Mutating a minibinder against a bacterial META domain protein

The surface that the binder covers on this bacterial META domain protein is a stretch of β-strands and their adjoining loops, where exposed hydrophobic side chains lie among small and polar residues. The binder is a 65-residue miniprotein. All structures and outcomes described here were predicted by computer, and none was measured.

Target sequence: MRWMATLLMVCALATGCESDKDNGGGGKLVGTKWRLQAWSASSLDPTRFNITAEFGDAQISGTAAVNLYGGPYTASDGNFSVGDLYITQMAGSEAAMRAEAIYMDLLGQARHYEVTGTTLTLRNASHQTTLVFRSTGQKIPEF

Starting binder sequence: MIRIDLRGLSREEAIRKVRRAMEEVRREARRIGERTARMVVNFRDMVLDRIREEGAEKMVIRIPL

Predicted starting complex, target first:
């Protein structure tokens, strides 16, 4: 599977010129809502699926293409991880089930995060970008 | 690990089973802490909303507690 094509879509959507305060140290996740735009593991276009992440006080939740998921996360100083996740187990199309499996695997591998403007980037332990989301909840003021 | 099987249930039966089963899960989660119990409640509400909108046809729920 080729992740480079997915990353190219993210680069094309990286119009985060509104975010000029990128510190690389993470940013705020609590109260934010996101939709997946790109990933590293497949040429399948993740924007075709309803893949979302919403961050509460200590929980991540959302839809992983087919199923609902939720569970604990930690995020501090650019470090990130998810704990054991609750998930439903409904059947969907083969493409949606594959997209769900890809997403859940990459989410479980995530160890670093960065919020830059309206973009959330998750990276694995080797600092390789694996998931890129676009904000759906609030515009983050530049001021 | 807790498994809540909704297959073959009507929408109304599934809602009742989720509420009852997730209350047991919530009580166990409270032994860990209030934060864990709140996560269970939030996930219960997400599942209930999905069932109300789309039904519970072949849904099974897996909880790692």
């Amino acid at each position: 599977m080729r992740w480079m094509a997915t990353l190219l879509m993210v680069c094309a959507l990286a119009t985060g010129c509104e975010s000029d305060k990128d510190n690389g140290g993470g940013g705020k996740l609590v109260g934010t809502k996101w939709r997946l735009q790109a990933w590293s593991a497949s040429s399948l276009d993740p924007t075709r699926f309803n893949i979302t992440a919403e961050f509460g006080d200590a929980q991540i939740s959302g839809t992983a293409a087919v199923n609902l998921y939720g569970g604990p996360y930690t995020a501090s100083d650019g470090n990130f991880s998810v704990g054991d996740l609750y998930i439903t187990q409904m059947a969907g199309s083969e493409a949606a089930m594959r997209a769900e499996a890809i997403y859940m695997d990459l989410l479980g591998q995530a160890r670093h995060y960065e919020v830059t403007g309206t973009t959330l980037t998750l990276r694995n332990a080797s600092h390789q970008t694996t998931l890129v989301f676009r904000s759906t909840g609030q515009k983050i003021p530049e001021f | 690990m807790i498994r809540i099987d909704l297959r073959g249930l009507s929408r109304e039966e599934a809602i009742r089973k989720v509420r009852r089963a997730m209350e047991e899960v919530r009580r166990e989660a409270r032994r860990i802490g209030e934060r864990t119990a709140r996560m269970v409640v939030n996930f219960r509400d997400m599942v209930l909303d999905r069932i109300r909108e789309e039904g519970a046809e072949k849904m099974v729920i897996r909880i790692p507690l």

In the starting model, the binder's second helix lay across the target's strands, reaching from target Ala58 and Gln59 to Leu68 and Met90. The binder's second strand ran alongside target Ile87 and Gln89, joined to them by backbone hydrogen bonds. Each trial mutated the best design so far, called the reference, and was compared with it. Mutations always refer to the binder.

Trial 1 introduced N42H/R50L in the second helix. Asn42 had hydrogen-bonded to and packed against target Gln59, while Arg50 had rested on target Leu68 and Met90. The variant scored below the reference, and no reliable binding arrangement emerged. Histidine may not reproduce the hydrogen bond geometry of asparagine, and leucine lacks the reach of arginine, but the effects of the two mutations could not be separated.

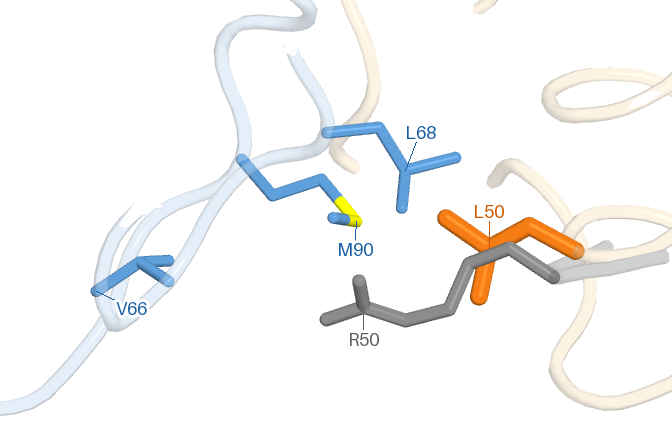
R50L is shown with target Val66, Leu68 and Met90, with the old side chain in gray, the new one in orange and the target's residues in blue. Only one of the repeated predictions is pictured each time, with dashes for its possible hydrogen bonds; only those that persist from model to model count as bonds in the text.

Trial 2 made V60I in the binder's second strand, where Val60 had formed a backbone hydrogen bond with target Gln89. The modelled interface was essentially unchanged, and the starting design remained the reference. Ile60 kept the bond, while binder Met39 lost touch with target Gly71. A backbone bond makes no direct use of the side chain, and both β-branched residues suit a strand, which probably explains the tolerance.

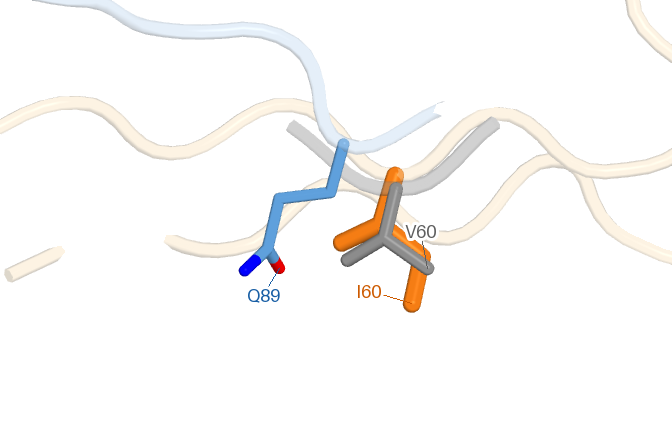
V60I is shown beside target Gln89.

Trial 3 tested P64A, just beyond that strand, where Pro64 had packed against target Asp84, Leu85 and Tyr86. The mutation was predicted to destabilize the complex, and the binder could no longer be placed with confidence. Proline offers a nonpolar ring and also restrains the backbone, so alanine may have cost both contact surface and rigidity.

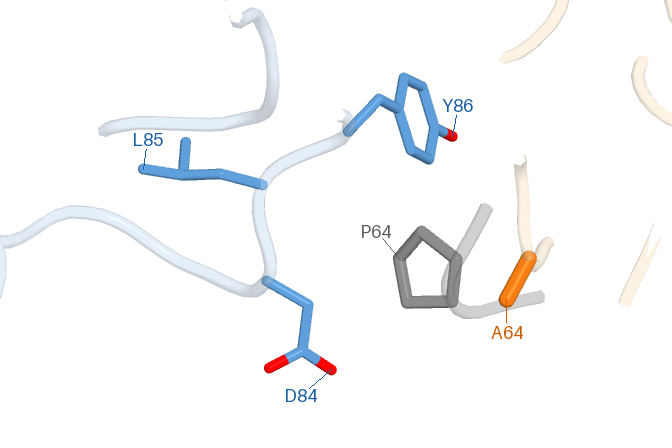
P64A is shown with target Asp84, Leu85 and Tyr86.

Trial 4 combined M39I/F43T on neighboring turns of the helix. Met39 had touched target Gln59, Gly71 and Pro72, and Phe43 had spread over target Leu68, Tyr69, Gly70, Tyr86 and Ile87. The modelled interface deteriorated sharply, leaving no trustworthy pose. A glycine in a strand leaves room above it that an aromatic ring can fill, and small, polar threonine would probably leave the space over Gly70 empty. Both new residues are also β-branched, which helices tend to disfavor, so either could have contributed.

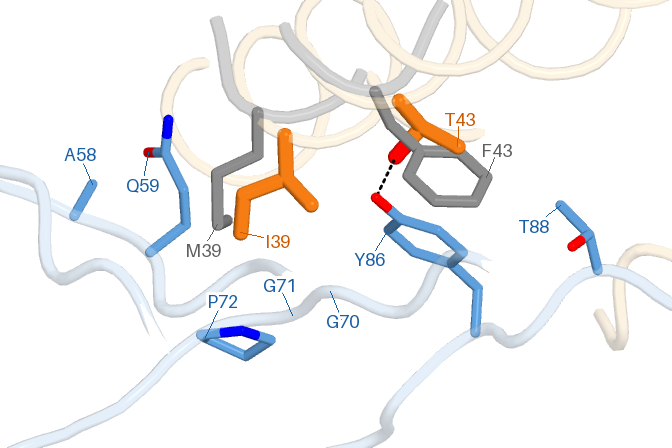
M39I and F43T are shown with target Ala58, Gln59, Gly70, Gly71, Pro72, Tyr86 and Thr88.

Trial 5 paired V40I/V60I. In the helix, Val40 had packed against target Tyr86, and in the strand, Val60 had made its backbone bond to target Gln89. The pair scored above the reference, and both mutations were carried forward. Ile40 and Ile60 kept the same partners. Binder Met39 gained contact with Tyr86 and lost it with Gly71, and Asn42 no longer packed against Gln59. Since V60I alone had been neutral, V40I was the likelier source of the gain, perhaps because its extra carbon fitted the tyrosine more snugly. It was never tested alone, however, so a joint effect remained possible.

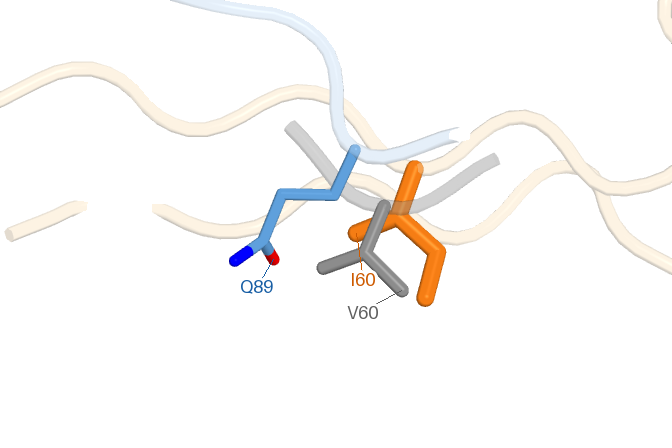
V60I, one of the two mutations, is shown next to target Gln89.

Trial 6 placed K58P in the loop leading into the second strand. Lys58 had only grazed target Gln89 and Met90. Predicted binding diminished greatly, and the model found no convincing placement for the binder. So light a contact hardly accounted for the loss. More plausibly, proline, which restricts backbone angles and has no amide hydrogen, disturbed the loop that positions Met59 and the strand.

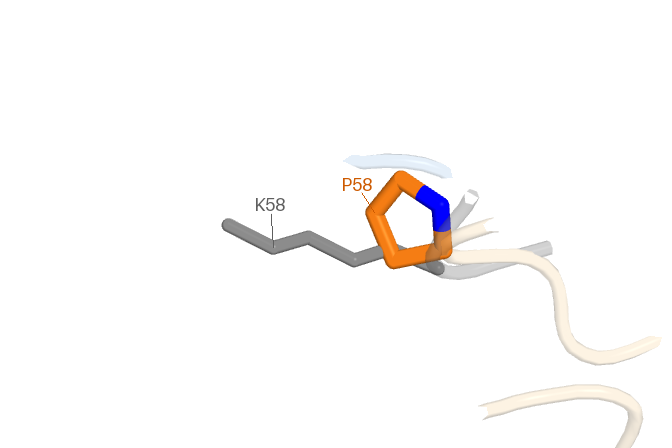
K58P is shown with no target residue close enough to be drawn.

Trial 7 changed a single helix residue with R50I. In the current reference, Arg50 had lain against target Leu68. The variant scored far below the reference and had no dependable pose. Arginine can lay its long aliphatic stem on a hydrophobic residue while its charged tip stays available to water or polar groups. Isoleucine, like the leucine included in trial 1, is shorter and entirely nonpolar, which suggested that hydrophobicity alone was not enough here.

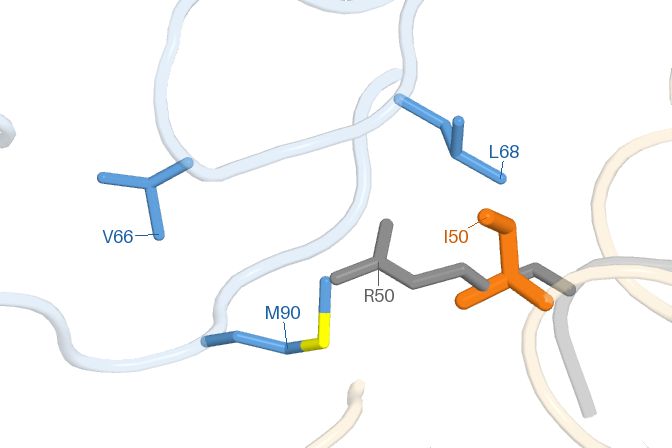
R50I is shown with target Val66, Leu68 and Met90.

Trial 8 made M39L, at a helix position where methionine had by now been contacting target Ala58, Gln59, Pro72 and Tyr86. The modelled interface deteriorated. Leu39 still met Gln59, Pro72 and Tyr86, but no longer reached Ala58. Although the two residues are similar in size, the flexible, unbranched chain of methionine probably followed this uneven patch better.

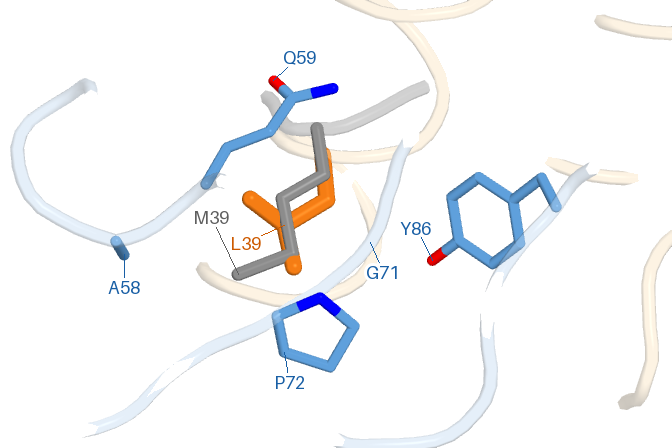
M39L is shown with target Ala58, Gln59, Gly71, Pro72 and Tyr86.

Trial 9 exchanged two methionines through M46Q/M59R. Met46, in the helix, had covered target Ser61, Gly62 and Leu68, and Met59, in the loop, had packed against target Thr88 and Met90. The pair was predicted to destabilize the complex severely, and the binder's position became uncertain. Both mutations put polar groups where nonpolar chains had met the target, and shielding such groups from water is costly unless they find partners. That was a plausible cause, though the share of each mutation was unknown.

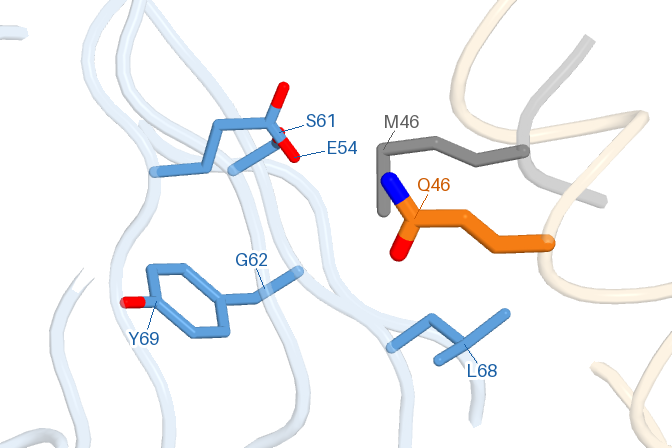
M46Q is shown with target Glu54, Ser61, Gly62, Leu68 and Tyr69.

Trial 10 introduced F43Y/R62K. Phe43 had occupied the patch around target Gly70, between Leu68 and Tyr86. Arg62, in the strand, had made a backbone hydrogen bond to target Ile87 and packed against Gln89. This variant fell far below the reference, with no credible pose. The added hydroxyl of tyrosine may have found neither room nor a partner, or lysine may have covered Gln89 less well than arginine. Changes that look conservative can evidently be costly in a prediction, at least in combination.

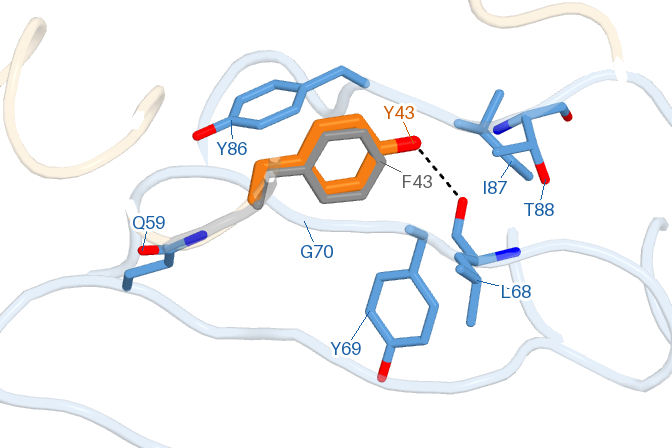
F43Y is shown with target Gln59, Leu68, Tyr69, Gly70, Tyr86, Ile87 and Thr88.

Trial 11 tested M39I by itself, again replacing the methionine that had spanned target Ala58, Gln59, Pro72 and Tyr86. It was predicted to diminish binding. Ile39 touched Gln59, Gly71 and Pro72 but missed Ala58 and Tyr86, and binder Met46 lost its contact with target Gly62. Both branched replacements had thus given up Ala58, supporting the idea that reach and flexibility mattered. The loss was milder than in trial 4, hinting that F43T had added to the damage there, although the references differed.

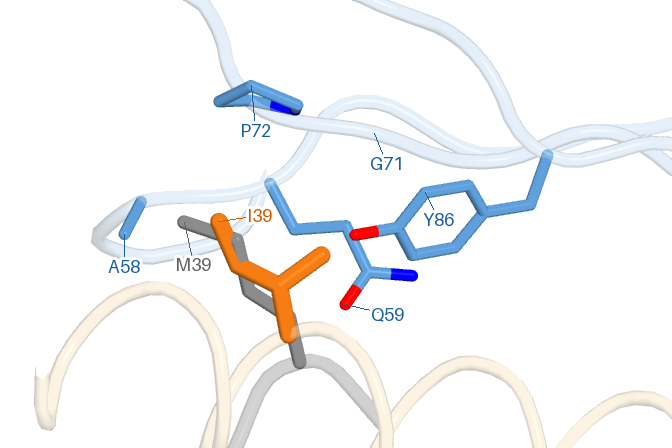
M39I is shown with target Ala58, Gln59, Gly71, Pro72 and Tyr86.

Trial 12 combined R35Q/F43L in the helix. In this reference, Arg35 had formed a salt bridge with target Asp57 and packed against Ala58, while Phe43 had covered its usual patch around Gly70. The modelled interface deteriorated greatly, and no arrangement could be trusted. Glutamine removed the charge needed for the salt bridge, and leucine removed the flat aromatic face. Every variant that replaced Phe43 had fared very poorly, which suggested a need for that exact shape, but each had also carried a second mutation.

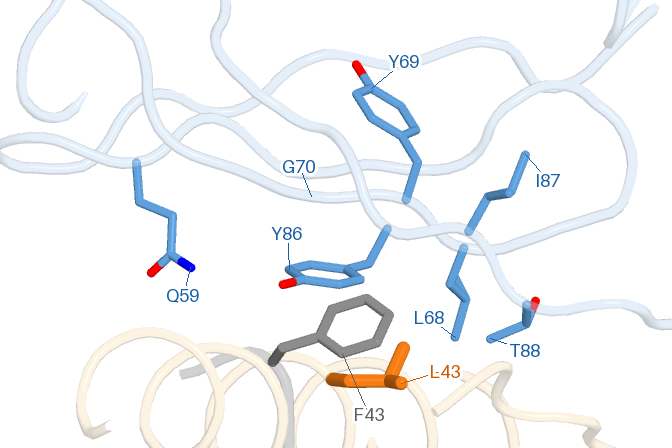
F43L is shown with target Gln59, Leu68, Tyr69, Gly70, Tyr86, Ile87 and Thr88.

Trial 13 shortened a loop side chain with M59A. Met59 had lain against target Thr88 and Met90. A large drop in predicted binding followed, and the binder lacked a well-defined placement. This single mutation showed that the position mattered in the model, probably because a long nonpolar chain anchors the loop to the target. Alanine would be too short for that role, and the arginine in trial 9 may have been too polar.

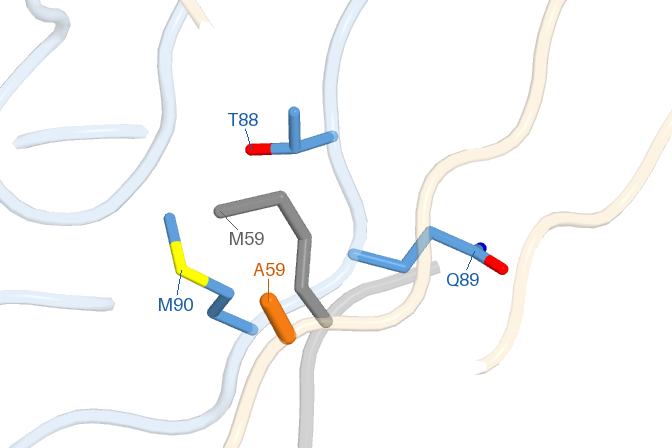
M59A is shown with target Thr88, Gln89 and Met90.

Trial 14 made A56F in the same loop, where Ala56 had had no consistent contact with the target. The mutation was predicted to stabilize the complex substantially, and it joined V40I/V60I in the new reference. Phe56 only brushed target Met90. Aromatic rings pair well with methionine, but such a faint contact did not explain so large a gain. The ring may also have steadied the binder's own loop, although that remained conjecture.

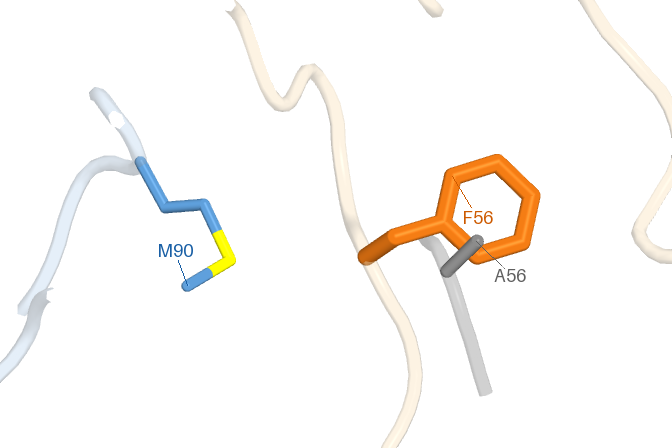
A56F is shown with target Met90.

Trial 15 applied K58P to the reference containing Phe56, in which Lys58 had made only glancing contact with target Gln89. The variant scored far below the reference. This time a pose was retained, with Pro58 lightly touching Gln89 and Met90. The contacts offered no explanation, but a large loss in two different backgrounds fitted the idea that proline constrained this loop unfavorably.

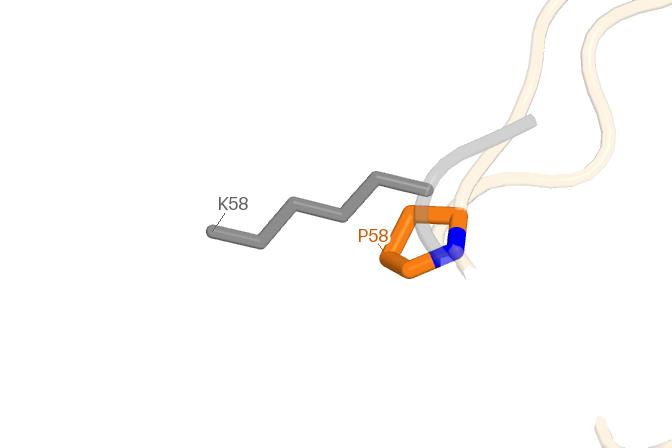
K58P is shown alone, as no target residue lies near enough to be drawn.

Trial 16 reversed a charge in the helix with R35E. In this reference, Arg35 had packed against target Ala58 without the salt bridge seen earlier. The variant scored about level with the reference, which was kept. Glu35 also packed against Ala58, presumably through the aliphatic stem that both residues possess. Charge therefore seemed to matter little here, making F43L the likelier cause of the loss in trial 12, though that trial used an earlier reference.

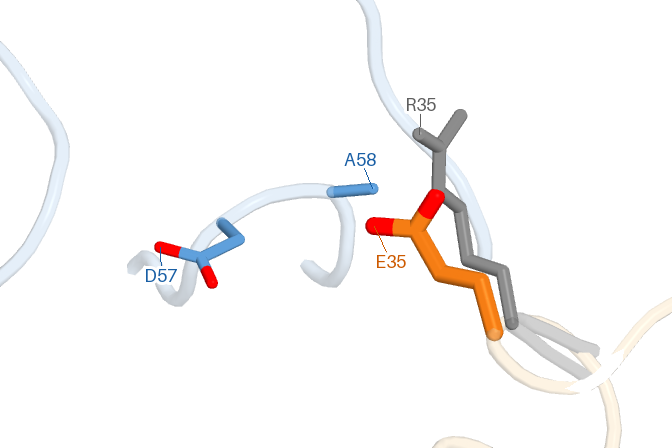
R35E is shown with target Asp57 and Ala58.

The best design overall was the one from trial 14, carrying V40I/A56F/V60I. It scored far above the starting design, and its interface was predicted with confidence. In that model, binder Asn42 both hydrogen-bonded to and packed against target Gln59, and Arg50 hydrogen-bonded to the backbone of target Val66 while resting on Leu68 and Met90.

Final binder sequence: MIRIDLRGLSREEAIRKVRRAMEEVRREARRIGERTARMIVNFRDMVLDRIREEGFEKMIIRIPL

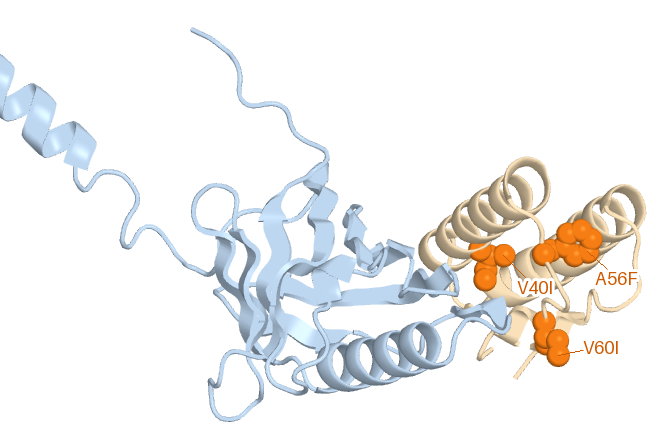
The whole final complex is shown with the target in pale blue, the binder in pale orange and the side chains that differ from the start as orange spheres.

For this target, the predictions favored a binder that laid well-fitted, largely nonpolar side chains across the strands and paired its own backbone with target Ile87 and Gln89. Single mutations supported a flexible methionine at binder position 39, a long arginine at 50 over target Leu68, a methionine at 59 against target Thr88 and Met90, and a proline at 64 beside target Tyr86. Phenylalanine at 56 gave the largest predicted gain, and isoleucine at 40 probably helped. Keeping Phe43 over target Gly70, along with Asn42, Met46 and Arg62, was also favored, though only on the evidence of paired mutations. Position 60 accepted valine or isoleucine, and position 35 either charge. The changes to avoid, according to the predictions, were branched aliphatic residues at 39 or 50, alanine at 59 or 64, proline at 58 and, more tentatively, polar groups at 43, 46 or 59.